The target is an acyl-CoA thioester hydrolase from Actinomycetes, with the sequence: MATDARVADGGPGPALHSTTFRLSYADTDPAGILYYGAWFPWMERMQSEWFWLNDLRQDELKERHGFWTVTAHTACDYLEAVGLFDEIRIELRLGAVGRRSFEMLHRMVRTADDKVVARARIRIVAVSPGIDSVEIPALLRRHLDAWAQGARLTPTNSDQPTEATA

The starting binder is a nanobody, numbered sequentially along its chain: QVQLVESGGGLVQPGGSLRLSCAASGFNFRNSLMNWVRQPPGKGLEWVSDIIDPGDPPTYVDSVEGRFTIIRDNDKKMVYLQMTSLKTEDTAVYYCAKDEVRGNYLVPAHEGQGTQVTVSS

This is the structural model for those sequences.
């Protein structure tokens, strides 16, 4: 599903990126209730996809670019109960960008009623190969700036050296 | 070796203020993410706030946002927590913590002995 380029928060800003999935037995306890940690693997997949689509393979960053990233603070608010087979849209936006870190913001939306059922804030820190924090390198900052100005992630396929996104 | 020494706790009335201090040594303080975590009576540890660099916005648990301010002084190797508008639910032992890298994550891994904050009328 294509990501909506318009950001809901803060006016014109970071592109909204999303993926939709249906909760399954992998996400729920035996009573059919969401396991409290179930959002984190999905959020990690969203994070990894952003790096992948920006040609910033996380497994190559140290050797090719002299930096890598680690996840620092994570917070997740559980706003509504969800259950087995609910369809969830996970939305990803860029949050605050600092000197050495930036935030990825997630909303989990139940598509049946368009209700926000959870939200999360993930702080990502640029680090040297020796694991000290570093200033966000120019390469990474360029991608974050593009995202902040509305550049969207597109699904990989045969499109689109000319794909200007709306 | 990592050493973190918290101080500045005490007994305060609701609505009051305190400033906690953390003196750090034995590691590269300037490039480390620093945290405050707390342990309320009879409960587990709760993360409160973190700070990386003056050019990065600090983060806070929602219950303290707007009331607490985390500050770092890289020259003195100090972290502070300025607490205002204190509530009885802020009663806890407060720990300063340094993160370590575990896989792809930074996790608070080293704490000092803590400093007691008691908010009581």
């Amino acid at each position: 599903m294509a990501t909506d380029a318009r950001v809901a928060d803060g006016g014109p800003g970071p592109a909204l990126h999303s993926t939709t999935f249906r909760l399954s037995y992998a996400d729920t306890d035996p009573a059919g209730i969401l396991y409290y940690g179930a959002w984190f693997p999905w959020m990690e997949r969203m994070q990894s996809e952003w790096f992948w689509l920006n040609d910033l393979r996380q497994d190559e960053l140290k050797e090719r670019h002299g930096f890598w990233t680690v996840t620092a603070h994570t917070a997740c608010d559980y706003l509504e109960a969800v259950g087995l087979f609910d369809e969830i849209r996970i939305e990803l936006r860029l949050g605050a960008v600092g000197r050495r870190s930036f935030e990825m913001l997630h909303r989990m939306v139940r598509t049946a009623d368009d209700k926000v059922v959870a939200r999360a804030r993930i702080r990502i820190v640029a680090v040297s190969p020796g694991i000290d924090s570093v200033e966000i390198p120019a390469l990474l900052r360029r991608h974050l700036d593009a995202w902040a100005q509305g550049a969207r992630l597109t699904p990989t396929n045969s499109d689109q050296p000319t794909e200007a996104t709306a | 070796q990592v050493q973190l020494v918290e101080s500045g706790g005490g007994l305060v009335q609701p609505g009051g203020s305190l400033r906690l201090s953390c003196a750090a040594s034995g590691f590269n303080f300037r490039n480390s993410l620093m945290n405050w975590v707390r342990q309320p009576p009879g409960k587990g540890l709760e993360w409160v706030s973190d700070i990386i660099d003056p050019g990065d916005p600090p983060t806070y648990v929602d219950s303290v946002e707007g009331r607490f301010t985390i500050i770092r002084d890289n020259d003195k190797k100090m972290v502070y927590l300025q607490m205002t508008s204190l509530k009885t639910e802020d009663t806890a032992v407060y720990y300063c913590a340094k993160d370590e890298v575990r896989g792809n994550y930074l996790v608070p891994a080293h704490e000092g002995q803590g400093t007691q904050v008691t908010v009581s009328s």

All structures and outcomes described here are computational predictions, assessed at the binding interface, and none is measured.

The first variant is Asp50Ser+Ile52Thr. In the binder, Asp50 only grazes target His73 and Arg123, while Ile52 rests against target Arg100, Arg123 and Val125. Predicted binding is greatly weakened relative to the starting design, which remains the parent sequence. The variant cannot be placed reliably on the target. A smaller, more polar residue 52 may cover the valine and the arginine stems poorly, but the two edits cannot be judged separately.

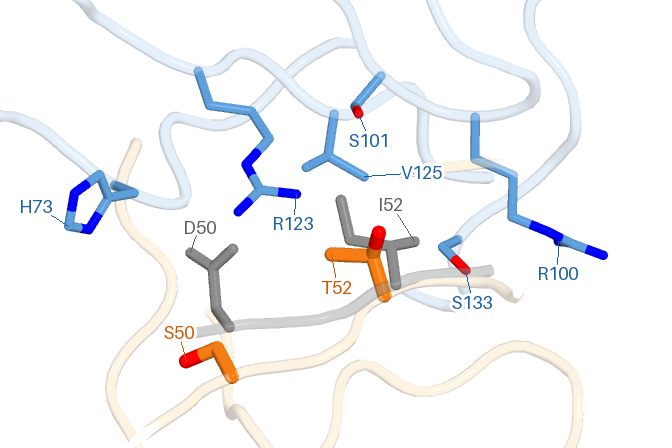
Asp50Ser+Ile52Thr near target His73, Arg100, Arg123 and Val125, with old side chains in gray, new ones in orange and target residues in blue. Dashes in these pictures mark polar contacts in a single prediction; the discussion ignores those that don't recur across predictions.

Tyr105Leu replaces a binder ring that lies against target Thr71. Under this edit, modelled binding is worse. Leucine still meets Thr71, and binder Asp53 gains a contact with target Arg99, so the contacts alone do not explain the loss. The broad face of tyrosine may cover this strand better.

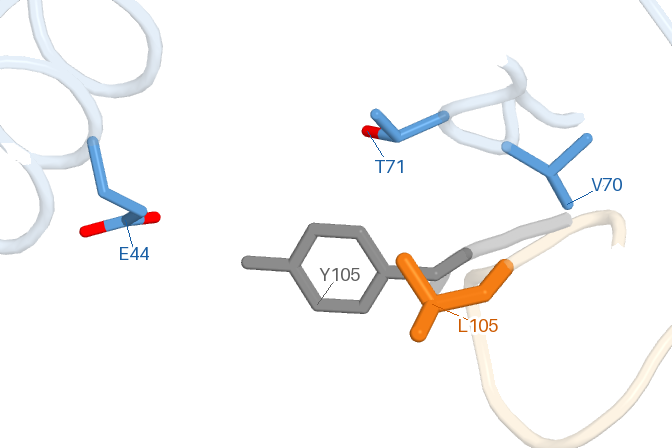
Tyr105Leu beside target Glu44, Val70 and Thr71.

Leu106Thr alters the neighbouring binder residue, which sits among target Val70, Ala72 and Val125 and pairs its backbone with that of Thr71. Next to the parent sequence, this variant is predicted to bind far worse. No dependable bound arrangement emerges. Threonine is probably too short and too polar for this hydrophobic patch.

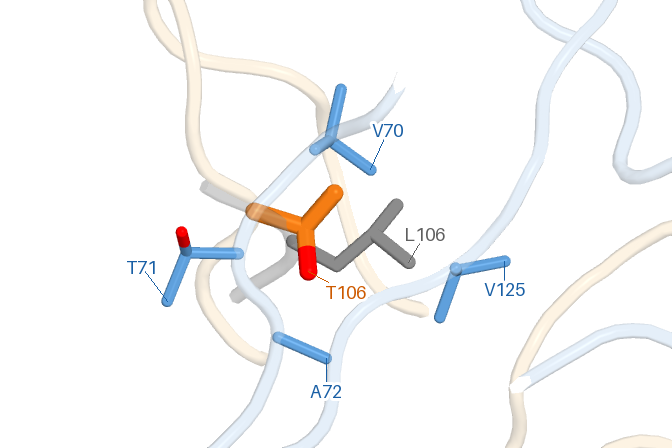
Leu106Thr among target Val70, Thr71, Ala72 and Val125.

Gly103His adds a side chain where the binder only brushes target Trp68. According to the prediction, the binder is about as good as before at holding the target, and glycine is kept. Histidine also remains at the fringe of Trp68, while binder Leu106 loses touch with target Val125. The added ring seems to find little to engage.

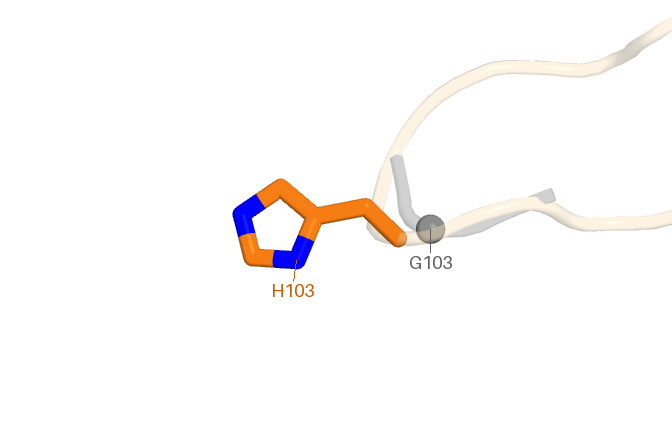
Gly103His, with no target residue close enough to be drawn.

Asp56His changes a binder residue that nestles against the target loop of Gly98, Arg99 and Arg100, hydrogen bonding to the backbone from Arg99 to Ser101 and to the Ser101 side chain. The binder is now expected to bind much less readily, and its position on the target becomes uncertain. A compact carboxylate probably suits the backbone amides of this positively charged loop far better than an imidazole does.

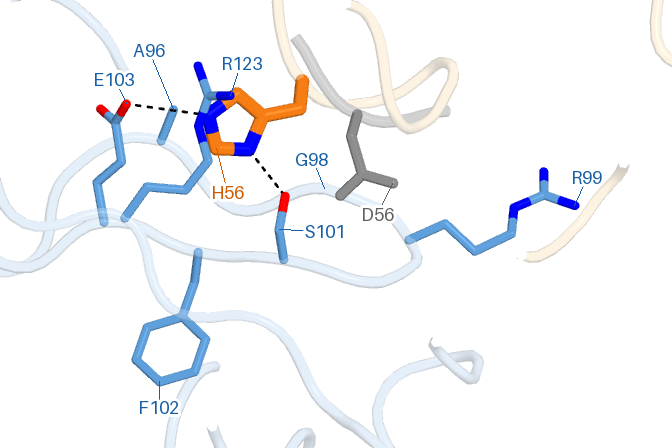
Asp56His beside target Gly98, Arg99, Ser101 and Arg123.

In Thr59Ile+Asn104Arg, the outgoing threonine touches target Arg123, and the asparagine shares a backbone hydrogen bond with target Thr71. Computed binding is improved, and this variant becomes the parent sequence. Ile59 reaches target His73 as well as Arg123, while Arg104 keeps the backbone bond and adds a salt bridge to target Glu44. Binder Asp62 loses its salt bridge to target Arg121. Either the wider nonpolar contact or the new charge pair could account for the gain.

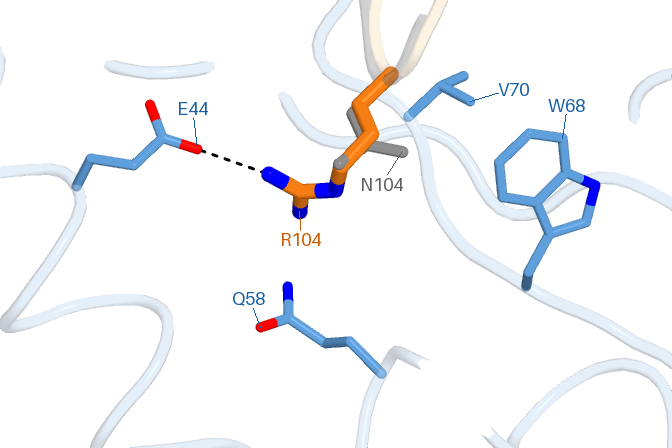
Asn104Arg with target Glu44, Gln58, Trp68 and Val70.

Asp56Pro+Gly103Asn replaces both the aspartate bonded to target Arg99 through Ser101 and the glycine at the edge of target Trp68. With these edits, predicted binding is far worse, and no trustworthy complex is obtained. Proline cannot supply the side-chain hydrogen bonds of aspartate and may distort the binder loop. It is the likelier cause, although Asn103 is not tested alone.

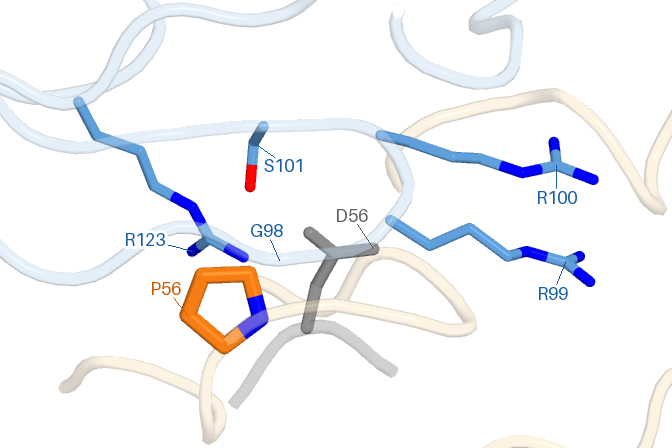
Asp56Pro beside target Gly98, Arg99, Arg100 and Ser101.

Val101Ile enlarges a binder side chain that contacts target Trp68, Val70 and Ile131. Compared with the parent sequence, the variant is predicted to bind better, and the edit is carried forward. Ile101 rests on target Val127 instead. Binder Lys98 gains a salt bridge to target Asp132, binder Asn28 loses its hydrogen bond to that residue, and binder Asn31 shifts from Asp132 to Ile131. The benefit may come from this local resettling as much as from the added carbon.

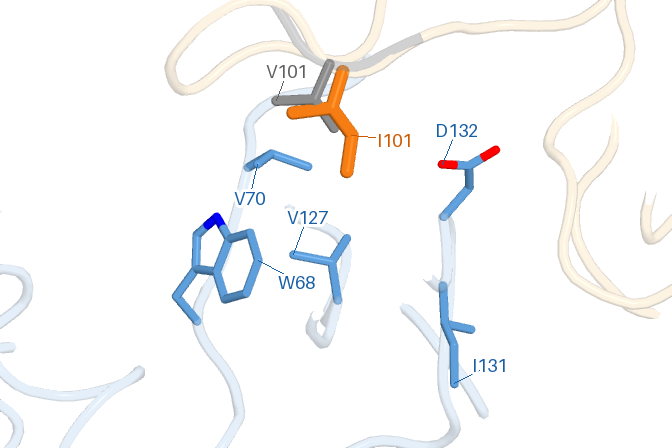
Val101Ile among target Trp68, Val70, Val127, Ile131 and Asp132.

Pro57Gln concerns a binder residue whose backbone accepts a hydrogen bond from target Arg123. In the prediction, the edit leaves the binder about equally able to hold the target, so proline stays. Glutamine makes the same bond and adds nothing, as is plausible for a contact made through the main chain.

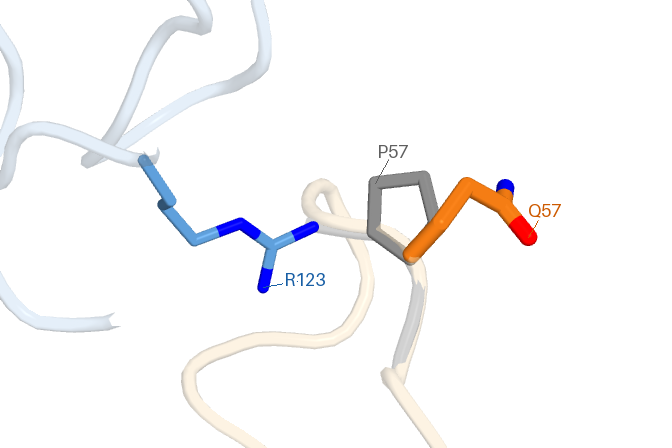
Pro57Gln next to target Arg123.

Asn31Asp+Asp50Gln adds a negative charge at one binder site and removes one at another. Asn31 hydrogen bonds to target Arg100, touches Ile131 and bonds through its backbone to Ser133, while Asp50 at this stage forms a salt bridge with target Arg123. The binder is now modelled as binding more readily, and both edits enter the parent sequence. Asp31 forms a salt bridge with Arg100 and keeps its other contacts. Gln50 hydrogen bonds to Arg123 and to the backbone of target Ala72. Better charge pairing at 31, longer reach at 50, or both may be responsible.

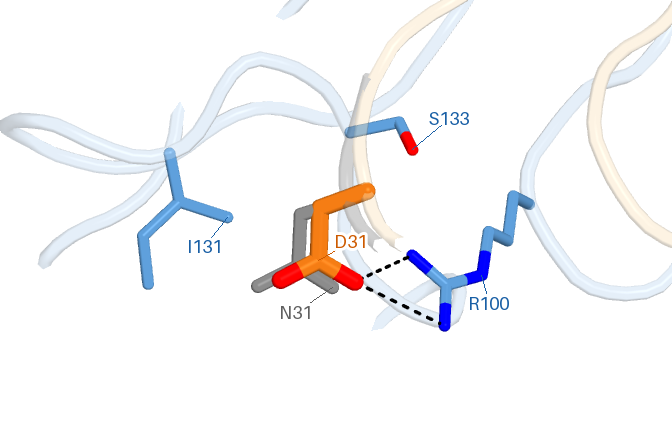
Asn31Asp with target Arg100, Ile131 and Ser133.

Asp56Glu lengthens the binder carboxylate that fits against target Gly98 through Ser101. Predicted binding is weakened relative to the parent sequence. Glutamate retains contacts with Gly98, Arg100 and Ser101 but loses those with Arg99, and the backbone bond between binder Gly55 and target Arg99 also disappears. Since the charge is unchanged, the loop appears to select for length too.

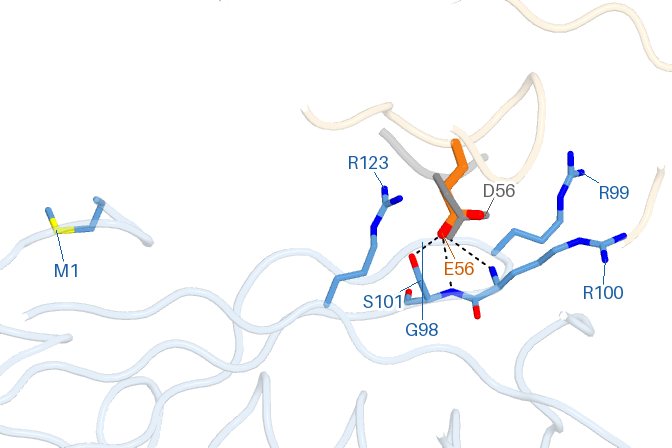
Asp56Glu beside target Gly98, Arg99, Arg100 and Ser101.

Pro57Phe replaces a proline that now touches target Ala2 in addition to its backbone bond with Arg123. Under this edit, computed binding is worse. Phenylalanine keeps the bond and trades Ala2 for target Ala96, Glu103 and Arg123, while binder Ile101 parts from target Val127. Because glutamine is tolerated here in an earlier parent sequence, the bulky ring is a likelier cause than the loss of proline, perhaps by displacing the binder.

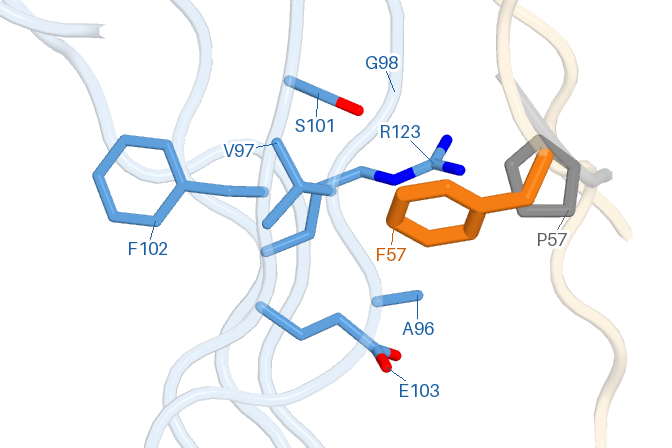
Pro57Phe near target Ala96, Glu103 and Arg123.

Ile52Asn+Leu106Ile changes two nonpolar binder residues, the first lying along target Arg100 and Arg123 and the second on target Val70, Ala72 and Val125. Next to the parent sequence, the variant is expected to bind far worse. Asn52 keeps Arg100 and hydrogen bonds to target Ser133 but leaves Arg123, and Ile106 no longer reaches Val125. Binder Gln50 also loses its bond to Arg123, and binder Asp56 fits less closely against target Arg99. Poorer nonpolar packing is a plausible reason, though the share of each edit is unknown.

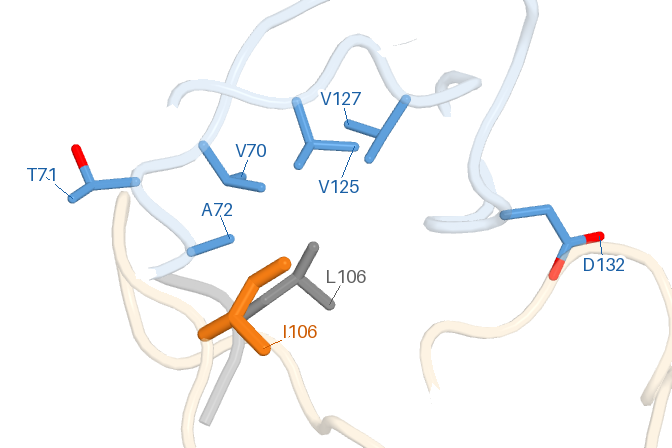
Leu106Ile among target Val70, Thr71, Ala72 and Val125.

Arg30Tyr edits a binder residue in only marginal contact with target Arg100. According to the prediction, the binder holds the target about as well as before, and the edit is not adopted. Tyrosine merely skims target Arg99 and Arg100, which suggests that this position is peripheral.

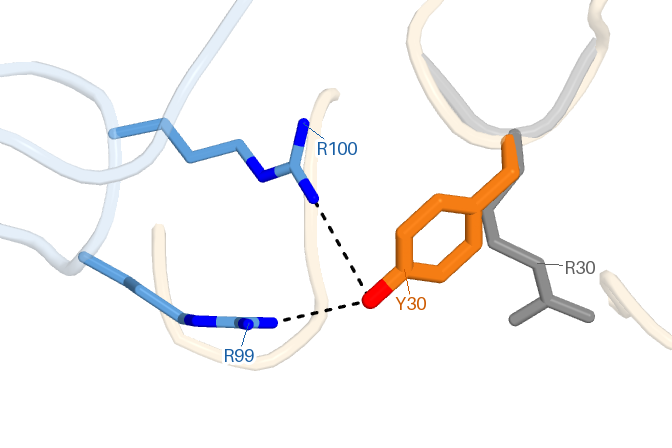
Arg30Tyr near target Arg99 and Arg100.

Asp31Met+Ile59His replaces the aspartate paired with target Arg100 and the isoleucine lying on target His73 and Arg123. The binder is now predicted to bind much less readily. Met31 keeps the contacts with target Ile131 and Ser133 but has no salt bridge. His59 stays on Arg123 and exchanges His73 for a hydrogen bond and contact with target Glu103, while binder Ser32 gains a bond to target Asp132. These additions apparently do not offset the lost charge pair, the lost nonpolar contact, or both.

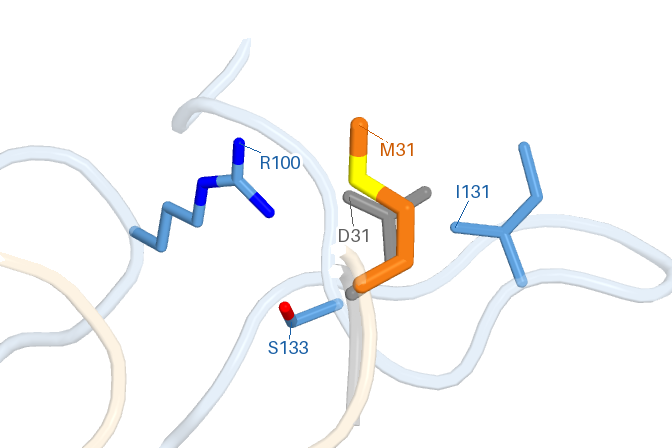
Asp31Met with target Arg100, Ile131 and Ser133.

The best design overall carries Asn31Asp+Asp50Gln+Thr59Ile+Val101Ile+Asn104Arg. It is predicted to bind far better than the starting design, and its interface is modelled with confidence. Its sequence is: QVQLVESGGGLVQPGGSLRLSCAASGFNFRDSLMNWVRQPPGKGLEWVSQIIDPGDPPIYVDSVEGRFTIIRDNDKKMVYLQMTSLKTEDTAVYYCAKDEIRGRYLVPAHEGQGTQVTVSS

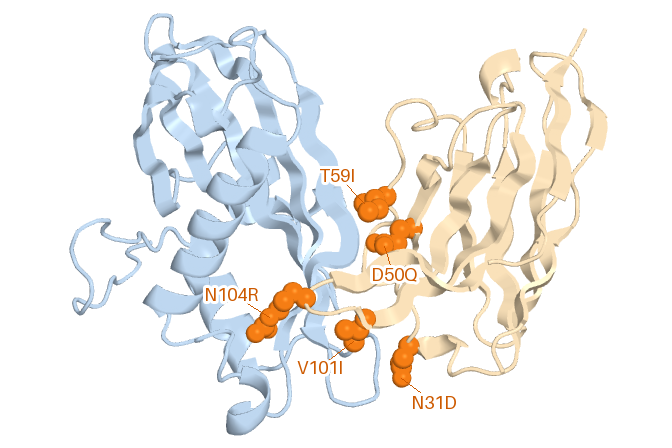
The whole final complex, with the target in pale blue, the binder in pale orange and the side chains that differ from the start as orange spheres.

The predictions favor a binder that meets the target's Arg99 and Arg100 loop with acidic side chains, at binder positions 31, 53 and 56. Position 56 appears particularly demanding, since even glutamate falls short of aspartate. Along the target strands they favor well-fitted nonpolar or aromatic residues: binder Leu106 on Val70, Ala72 and Val125, binder Tyr105 on Thr71, binder Ile101 on Val127, and binder Ile59 on His73 and Arg123, with binder Ile52 spanning Arg100 and Arg123.

Polar contacts complete the modelled interface. Binder Gln50 links target Ala72 and Arg123, binder Lys98 pairs with target Asp132, and the backbones of binder residues 104 and 106 bond to target Thr71. The salt bridge from binder Arg104 to target Glu44 is absent from the final complex, so it should not be read as a requirement. Of the retained edits, only Val101Ile is supported on its own; the others are supported as pairs.

The predictions argue against replacing binder Asp56, putting threonine at 106 or leucine at 105, and placing a bulky ring at 57. They also disfavor the paired edits that make position 52 polar, or that remove the charge at 31 together with the isoleucine at 59. Tyrosine at 30, glutamine at 57 and histidine at 103 are tolerated but bring no predicted advantage.